# Exploring a nanobody's interface with an anti-sigma factor antagonist

The surface this nanobody covers is made of helices and neighbouring loops, where hydrophobic side chains lie among polar and charged ones. It belongs to the target, an anti-sigma factor antagonist from Gammaproteobacteria.

Target sequence: MAISREEKNDGKSVVIHVNGQFDFSVVQEFRDAYTDCQGKEIVVDFRGTEYIDSAGLGMLLNMQSFLNKKEGDIRLINTMPQIKRVLVIARFEKKFIIE

Starting nanobody: EVQLVESGGGLVQAGGSLRLFCAASGFTSDILLIAWLRQAPGKRREWVAYILVFGRTDYADSVRDRFTISRDNAKNTVSLQMNSLKPEDTAIYFCAAVTFGNVEGVYDDEDYQHWGQGTQVTVSS

This is the structural model for those sequences.
């Protein structure tokens, strides 16, 4: 699966796993992964992510807005160097925690 | 392939203003940012400003508060408003793009995958 999820901490946290290309091709799948996560802690795991584009950046912003999350509420983890450089250049460290 | 074309260069007196334009065409959805760089006679090319696909900007200290980079997403153009021009701003100005998937940095020539041909700006005293 390009997008998968798991719940943690008795259902209080959700980790969304992104594999492959984080672009327009997975917009619906990514949205489906978070639409019922109001009030939960959210982590996006990029361990398997090879590519991100403007659609991918937009998906992260849309998720933050949809879930009414504030700066620092969503964690982006396990980014490969190329993915991390894109996020940092876009100044996403101001909106998201990047680990 | 992404193509970039600059326009708006010319001759202007010190203290004057110019507006440069960079028109982007081709596969522009791959662009993370567009930047302006400049090369003065006898000097290496230096970064001037960039604008990200989501609108965030940054500027070299030498032009901060005098230059403004902006983007018209509907027209796929980026402009550089240059105010309070000085003779030391004389250079060939290039627009260039960093694409997703090829991000190494933003300050060196090697960081950019697509370049325009350049437009001459000359500031006379």

Numbering runs sequentially along each chain, without an antibody scheme, and the binder's recognition loops are called CDR1, CDR2 and CDR3. All structures and binding outcomes here are computed; none has been measured. Each round edits the best design so far, called the reference, beginning with the starting nanobody.

## 1. L52I+F100H

Which word fits this variant's predicted binding: stronger or weaker? Weaker, so neither edit is kept.

In the reference, CDR2's Leu52 rests against target Ile89 and Ala90, while CDR3's Phe100 nestles among target Tyr51, Ile52, Asp53, Ser54, Leu57 and Val86. Isoleucine branches differently from leucine, and histidine is more polar than phenylalanine. Either could spoil the fit, but the variant has no reliable modelled placement to inspect.

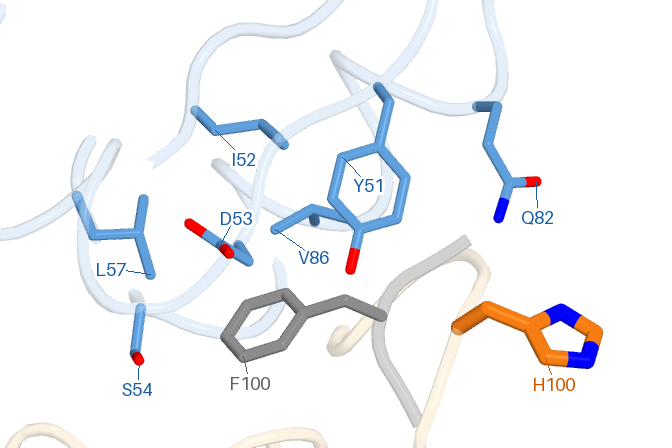
F100H is overlaid on the reference pose, with the old side chain gray, the new one orange, and target residues including Tyr51, Leu57 and Val86 blue. Dashes in these pictures mark polar contacts in a single prediction; some don't hold up in repeat predictions, and the text doesn't count them.

## 2. D30Y+F100L

Does D30Y+F100L make the binder stickier? No, it is predicted to be less sticky, and the reference stands.

Asp30 in CDR1 only grazes target Tyr51, whereas binder Phe100 is well surrounded. Leucine keeps the hydrophobicity but gives up the broad ring, which may matter. The bound arrangement is uncertain, and the new tyrosine could share the blame.

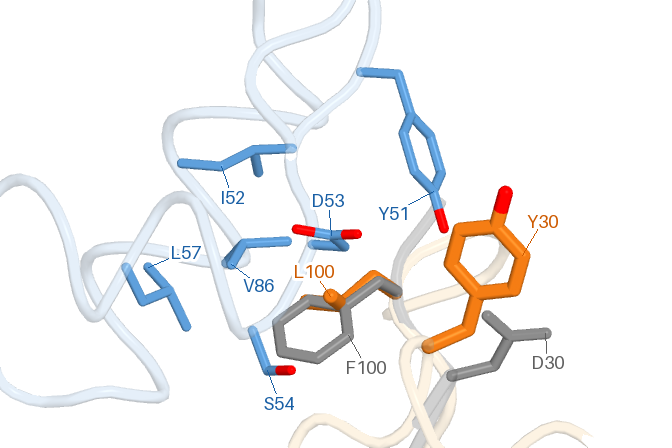
D30Y+F100L is shown with target residues including Tyr51, Asp53 and Val86.

## 3. F100L+N102D

Should F100L+N102D go into affinity maturation? No; the prediction suggests it undermines binding.

The binder again loses its Phe100 ring, and CDR3's Asn102, which brushes target Gln82, becomes acidic. No dependable complex emerges. The recurrence of F100L casts suspicion on it, though neither round isolates it.

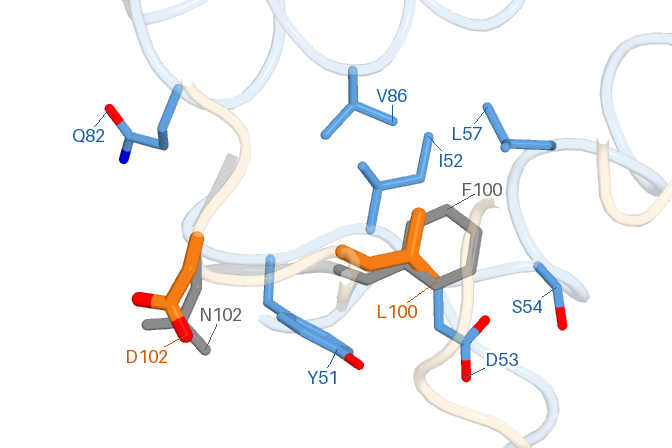
F100L+N102D is shown with target residues including Tyr51, Gln82 and Val86.

## 4. F100Q+V103W

Is binding expected to be stronger or weaker with F100Q+V103W? Weaker, and the pair is dropped.

Val103 in CDR3 lies against target Arg85, Val86 and Ile89, with a backbone hydrogen bond to Arg85. Tryptophan may crowd that spot, while glutamine puts a polar group where the binder's Phe100 ring sits. Both explanations are tentative because the variant cannot be placed with confidence.

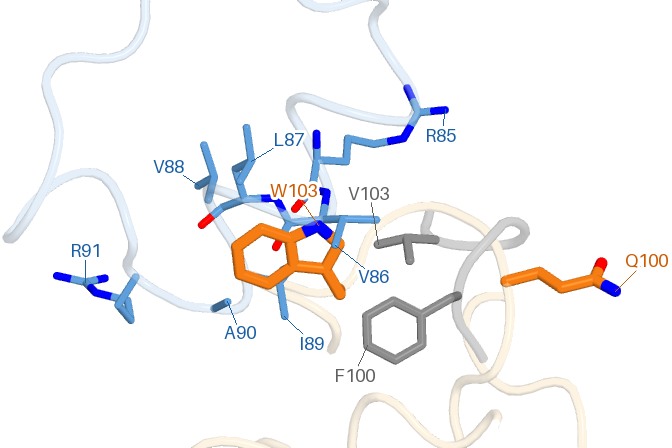
F100Q+V103W is overlaid on the reference pose near target Arg85, Val86 and Ile89.

## 5. R56Y+V103D

Does R56Y+V103D help the binder stick? No, the modelled variant is less sticky and is set aside.

Arg56 in CDR2 lies near the like charges of target Arg91 and Lys94. Tyrosine should ease that repulsion, but aspartate at binder position 103 brings a charge to where valine meets hydrophobic target Val86 and Ile89. That cost may dominate, although no trustworthy pose is available to check.

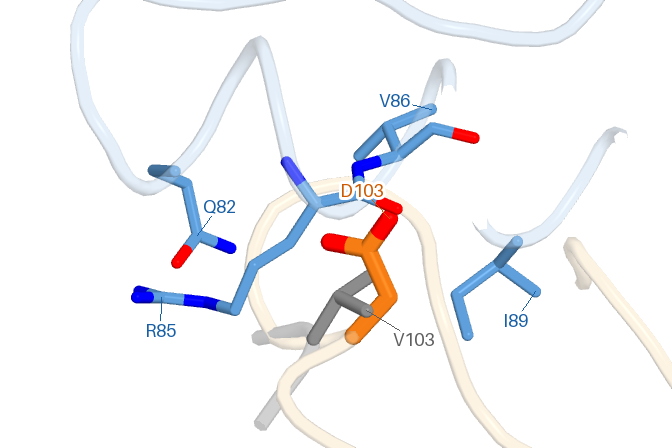
V103D is overlaid on the reference pose beside target Gln82, Arg85, Val86 and Ile89.

## 6. L52E

Does L52E belong in a maturing design? No; it is predicted to undermine binding.

This lone edit replaces the binder leucine that covers target Ile89 and Ala90, and leaves the binding geometry unresolved. Pulling a carboxylate out of water and against nonpolar side chains is costly, which probably explains the result.

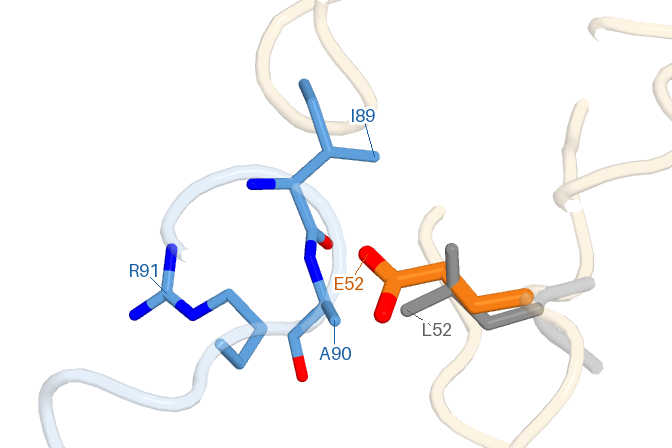
L52E is overlaid on the reference pose beside target Ile89, Ala90 and Arg91.

## 7. F54D

Stronger or weaker: which describes computed binding with F54D? Weaker, so phenylalanine stays.

Phe54 in CDR2 lies across target Leu57, Gly58 and Leu61, a nonpolar helical surface. Short, charged aspartate seems ill suited to covering it, and the variant finds no convincing position on the target.

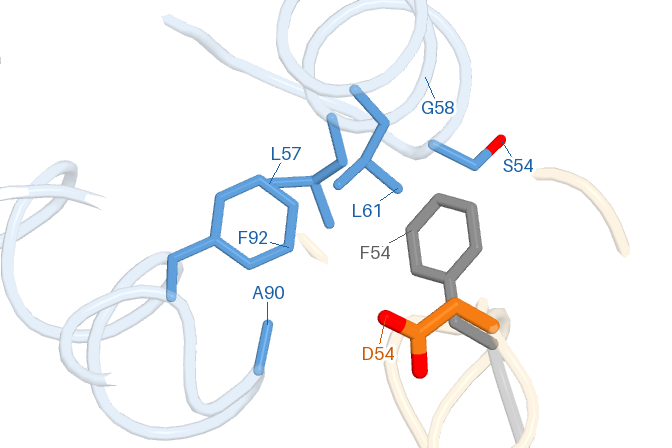
F54D is shown with target residues including Leu57, Gly58, Leu61 and Phe92.

## 8. D30L

Is the binder stickier with D30L? No, it is predicted to be less sticky, and aspartate remains.

Binder Asp30 makes only glancing contact with target Tyr51, and the leucine variant's placement is unreliable. The contacts do not explain this loss. Even a position that looks peripheral can be sensitive.

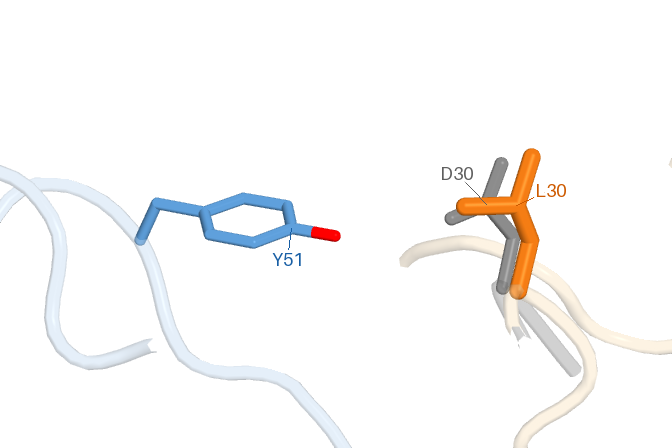
D30L is overlaid on the reference pose next to target Tyr51.

## 9. G101Y+D109E

Should G101Y+D109E go into affinity maturation? Yes; it seems to boost predicted binding, and this variant becomes the reference.

Gly101 in CDR3 makes a backbone hydrogen bond to target Gln82. Its replacement instead leans on target Tyr51, offering a surface that glycine lacks. Position 109, also in CDR3, has no consistent target contact before or after. The new packing is a plausible cause, but the edits are not tested separately.

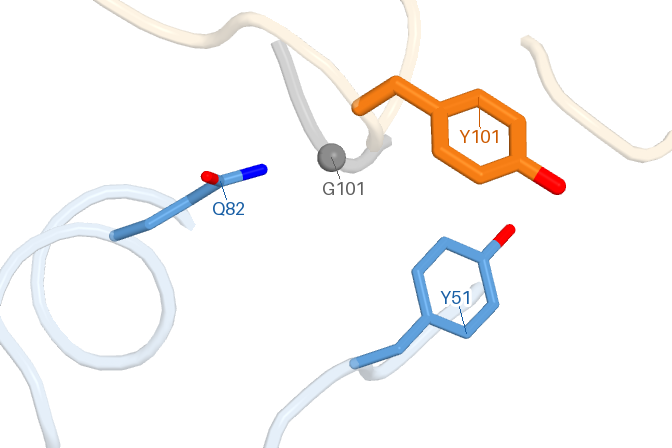
G101Y is shown with target Tyr51 and Gln82.

## 10. R56D

Which word suits the R56D variant's predicted binding: stronger or weaker? Much stronger. It becomes the reference, carrying G101Y+D109E along.

Binder Arg56 presses against target Arg91, with target Lys95 also close in the outgoing reference. Asp56 keeps the Arg91 contact and reverses the charge, probably turning repulsion into attraction, although no salt bridge appears.

The surrounding CDR2 residues gain contacts too. Binder Tyr50 hydrogen-bonds to target Arg91, binder Leu52 meets the same arginine, and binder Phe54 reaches target Phe92.

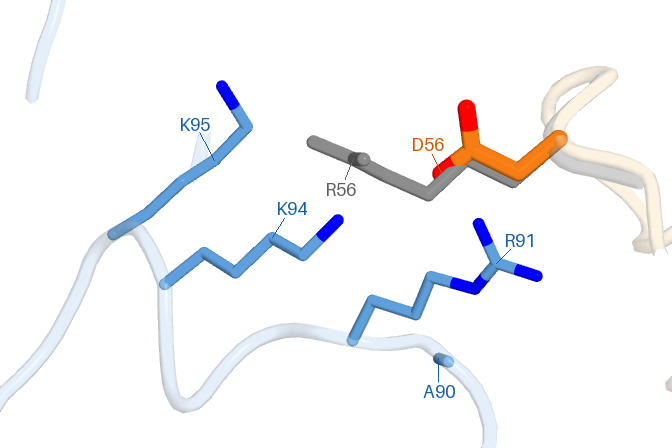
R56D is shown with target Ala90, Arg91, Lys94 and Lys95.

## 11. F54L+F100L

Does F54L+F100L make the binder stickier? No, it is computed to be far less sticky, so both rings stay.

Binder Leu54 still meets target Leu57, Leu61 and Phe92, but binder Leu100 loses the ring's contacts with target Ile52, Ser54 and Leu57. Binder Val103 also lets go of target Gln82 and Val86. New contacts at binder Asp30 and Val53 evidently do not compensate. An underfilled site around position 100 is a likely contributor.

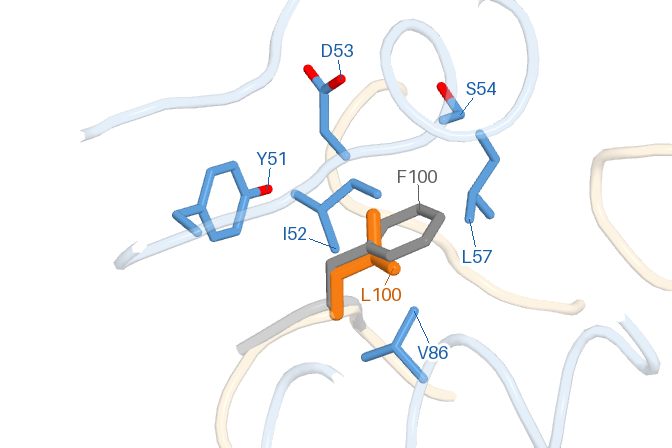
F100L is shown with target residues including Ile52, Ser54 and Leu57.

## 12. Y50D+V53W

Is Y50D+V53W worth carrying forward? No; it is expected to undermine binding severely.

In CDR2, Asp50 replaces tyrosine's hydrogen bond to target Arg91 with a salt bridge, and Trp53 presses on target Ser54, which valine only skims. Both sound attractive, yet the nanobody shifts. Its Leu32 gains target Val86, but its Asp56 and Thr57 lose target Arg91, and its Val103 loses a backbone bond to target Gln82. The local gains seem to cost the wider fit.

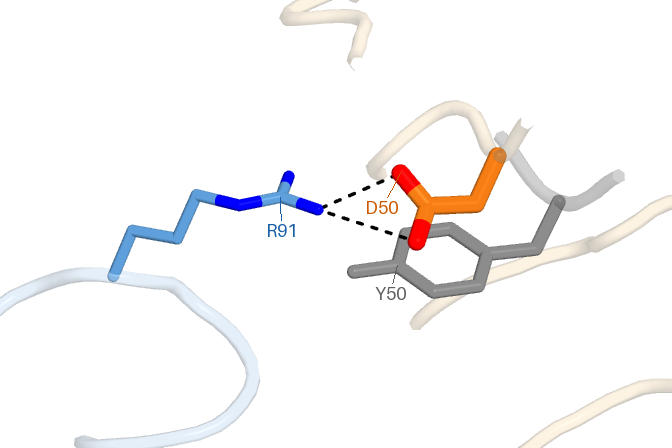
Y50D is shown with target Arg91.

## 13. F54N+F100W

Is modelled binding stronger or weaker with F54N+F100W? Much weaker, leaving the reference unchanged.

Asparagine removes the binder ring that covers target Leu57, Leu61 and Phe92. Tryptophan may be too bulky for the space binder Phe100 occupies near target Tyr51 and Val86. Without a credible bound structure or separate edits, the causes remain entangled.

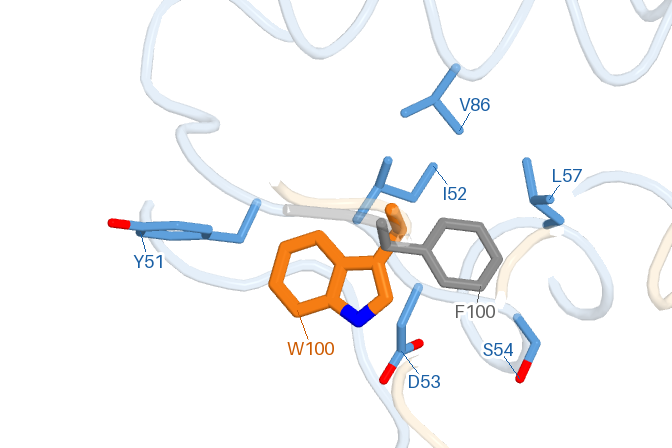
F100W is shown with target residues including Tyr51, Leu57 and Val86.

## 14. Y101R+E104R

Does Y101R+E104R help the binder stick? Yes, it is predicted to be stickier and becomes the reference.

In CDR3, Arg101 retains the contact with target Tyr51 and adds a backbone hydrogen bond to target Gln82, while binder Val103 loses its own. Arginine's long chain and flat, charged tip can suit an aromatic neighbour. Binder Asp30 now rests against Tyr51 and hydrogen-bonds to it as well.

Binder position 104 only grazes target Arg85 with either side chain. The changes around Tyr51 may explain the gain, but neither edit can take sole credit.

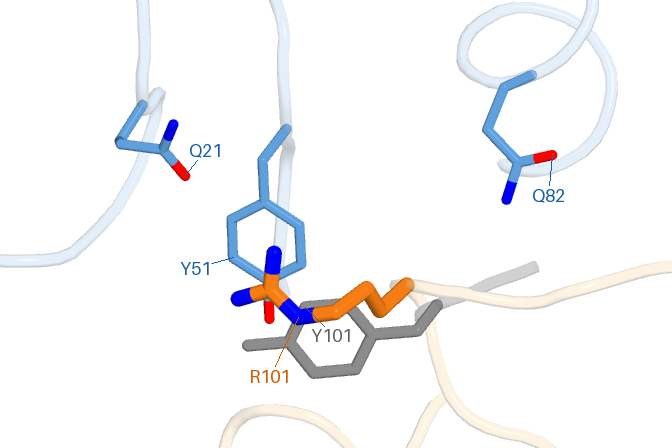
Y101R is shown with target Gln21, Tyr51 and Gln82.

## 15. L33W+V106I

Should L33W+V106I join the maturing design? No; predicted binding falls sharply.

Trp33 in CDR1 settles against target Ile89, which leucine hardly reaches. Meanwhile, CDR3's Ile106 loses valine's contact with that same residue, perhaps because the large ring competes for room. At target Arg91, binder Asp56 gains a salt bridge and binder Thr57 loses its backbone bond.

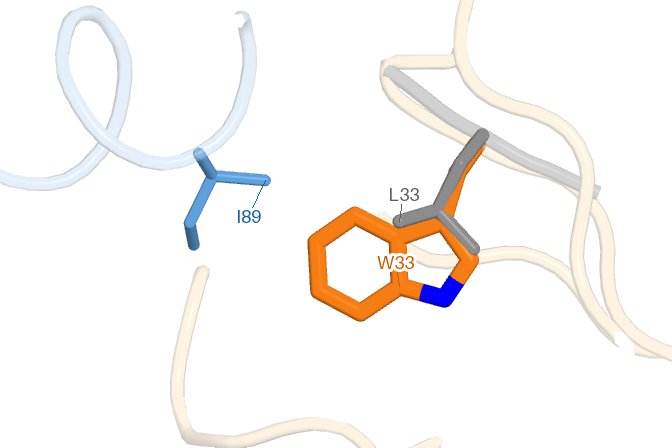
L33W is shown with target Ile89.

## 16. Y50F+N102G

Stronger or weaker: how is Y50F+N102G expected to bind? Neither; about equally, so the reference is retained.

Without its hydroxyl, binder residue 50 cannot hydrogen-bond to target Arg91, and binder Thr57 loses its backbone bond there too. Binder residue 102 still only brushes target Gln82, while binder Val103 regains a backbone bond to it. These changes may cancel, or each may matter little.

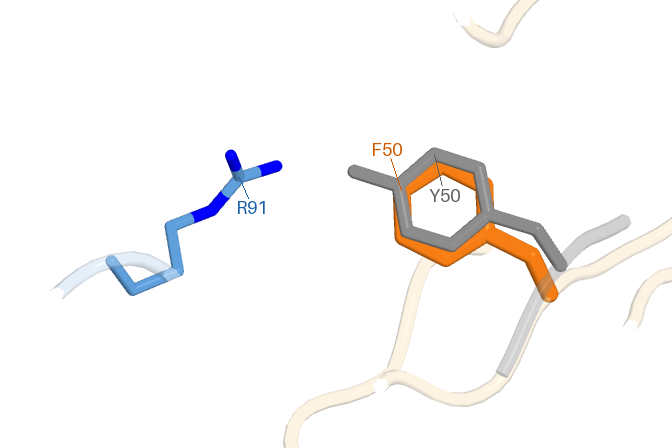
Y50F is shown with target Arg91.

## 17. L33Y+N102D

Is the binder stickier with L33Y+N102D? No, it is predicted to be far less sticky, and both edits are discarded.

Binder Tyr33 makes fuller contact with target Ile89, binder Asp102 stays at the fringe of target Gln82, and binder Asp56 gains a salt bridge to target Arg91. These contacts do not account for the drop. Both an aromatic residue at 33 and N102D have appeared in earlier losing pairs, so either could be responsible.

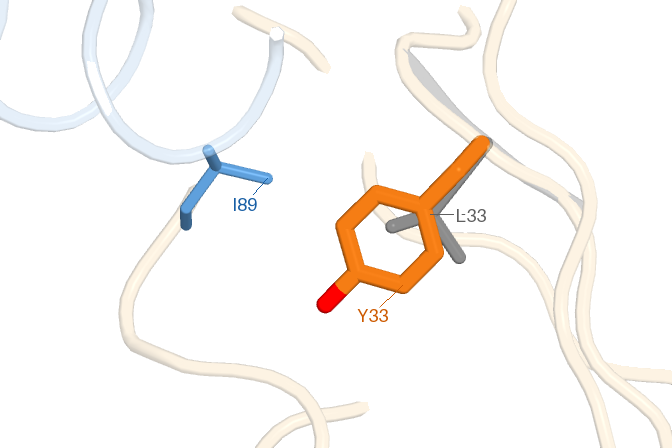
L33Y is shown with target Ile89.

## 18. F100P+R101G

Should F100P+R101G go into affinity maturation? No; it seems to undermine computed binding badly.

Of Phe100's contacts, binder Pro100 keeps only target Asp53 and Val86. Binder Gly101 scarcely reaches target Tyr51, both edited positions lose their backbone bonds to target Gln82, and binder Asp30 stops packing against Tyr51. Smaller side chains and altered backbone flexibility probably loosen CDR3's hold, despite new contacts at binder Leu32 and Phe54.

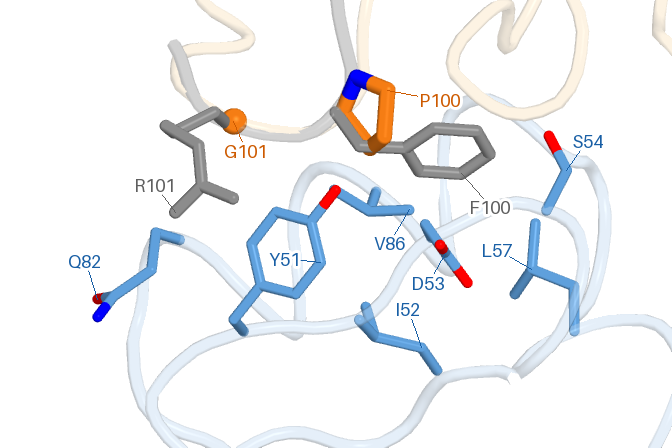
F100P+R101G is shown with target residues including Tyr51, Asp53, Gln82 and Val86.

## 19. L33V+V53N

Which word fits predicted binding with L33V+V53N: stronger or weaker? Weaker, and the reference stands.

Before and after, binder position 33 only skims target Ile89, as binder position 53 does target Ser54. Elsewhere, binder Asp30 loses its packing against target Tyr51. A subtle loop adjustment is possible, but the edited residues' own contacts offer no explanation.

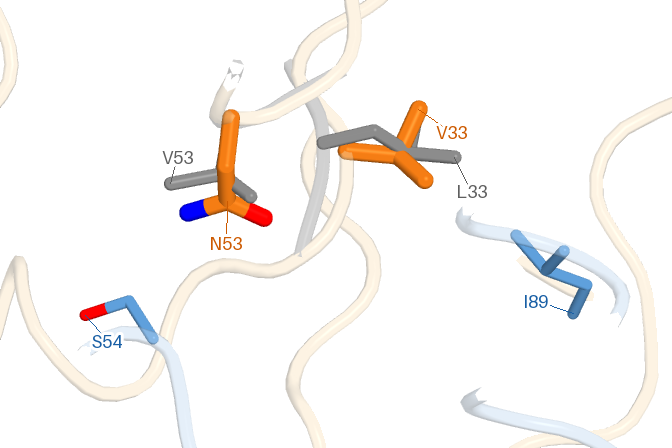
L33V+V53N is shown with target Ser54 and Ile89.

## What this target wants from a binder

The best design overall comes from round 14. It carries R56D+G101R+E104R+D109E relative to the start, has a confidently modelled interface, and is predicted to bind far better.

Final nanobody: EVQLVESGGGLVQAGGSLRLFCAASGFTSDILLIAWLRQAPGKRREWVAYILVFGDTDYADSVRDRFTISRDNAKNTVSLQMNSLKPEDTAIYFCAAVTFRNVRGVYDEEDYQHWGQGTQVTVSS

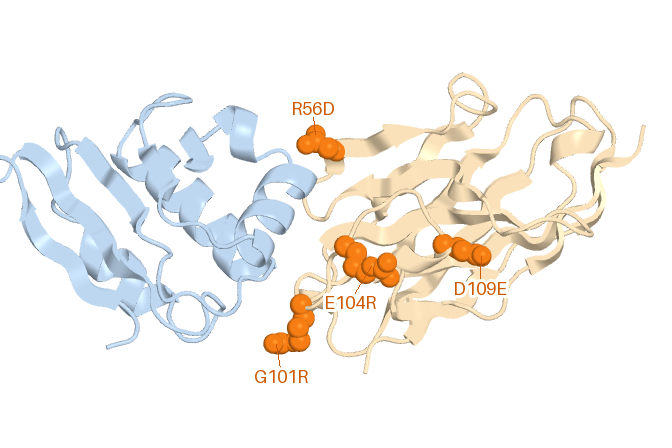
The whole final complex is shown with the target pale blue, the binder pale orange, and side chains that differ from the start as orange spheres.

The predictions favor a closely fitted hydrophobic centre. Binder Phe100 fills the space among target Tyr51, Leu57 and Val86, and binder Phe54 covers target Leu57, Leu61 and Phe92. The binder's aliphatic Leu32, Leu52, Val103 and Val106 cover the helical surface around target Val86, Ile89 and Ala90. Every variant replacing Phe100 fares worse, though each carries another edit too.

Around that centre, they favor complementary polar chemistry. The clearest single gain is aspartate in place of arginine at binder position 56, facing target Arg91, which binder Tyr50 and Thr57 also engage. At binder position 101, tyrosine and then arginine reach target Tyr51 in improved designs, and binder Asp30 is worth keeping beside that tyrosine.

The predictions argue against acidic residues at binder positions 52 and 54 and, less conclusively, against aspartate at 102 or 103 and large rings at 33 or 53. An added salt bridge is no guarantee, since several much poorer variants gain one. The favored binder matches the target's charge near Arg91 while keeping its hydrophobic fit intact.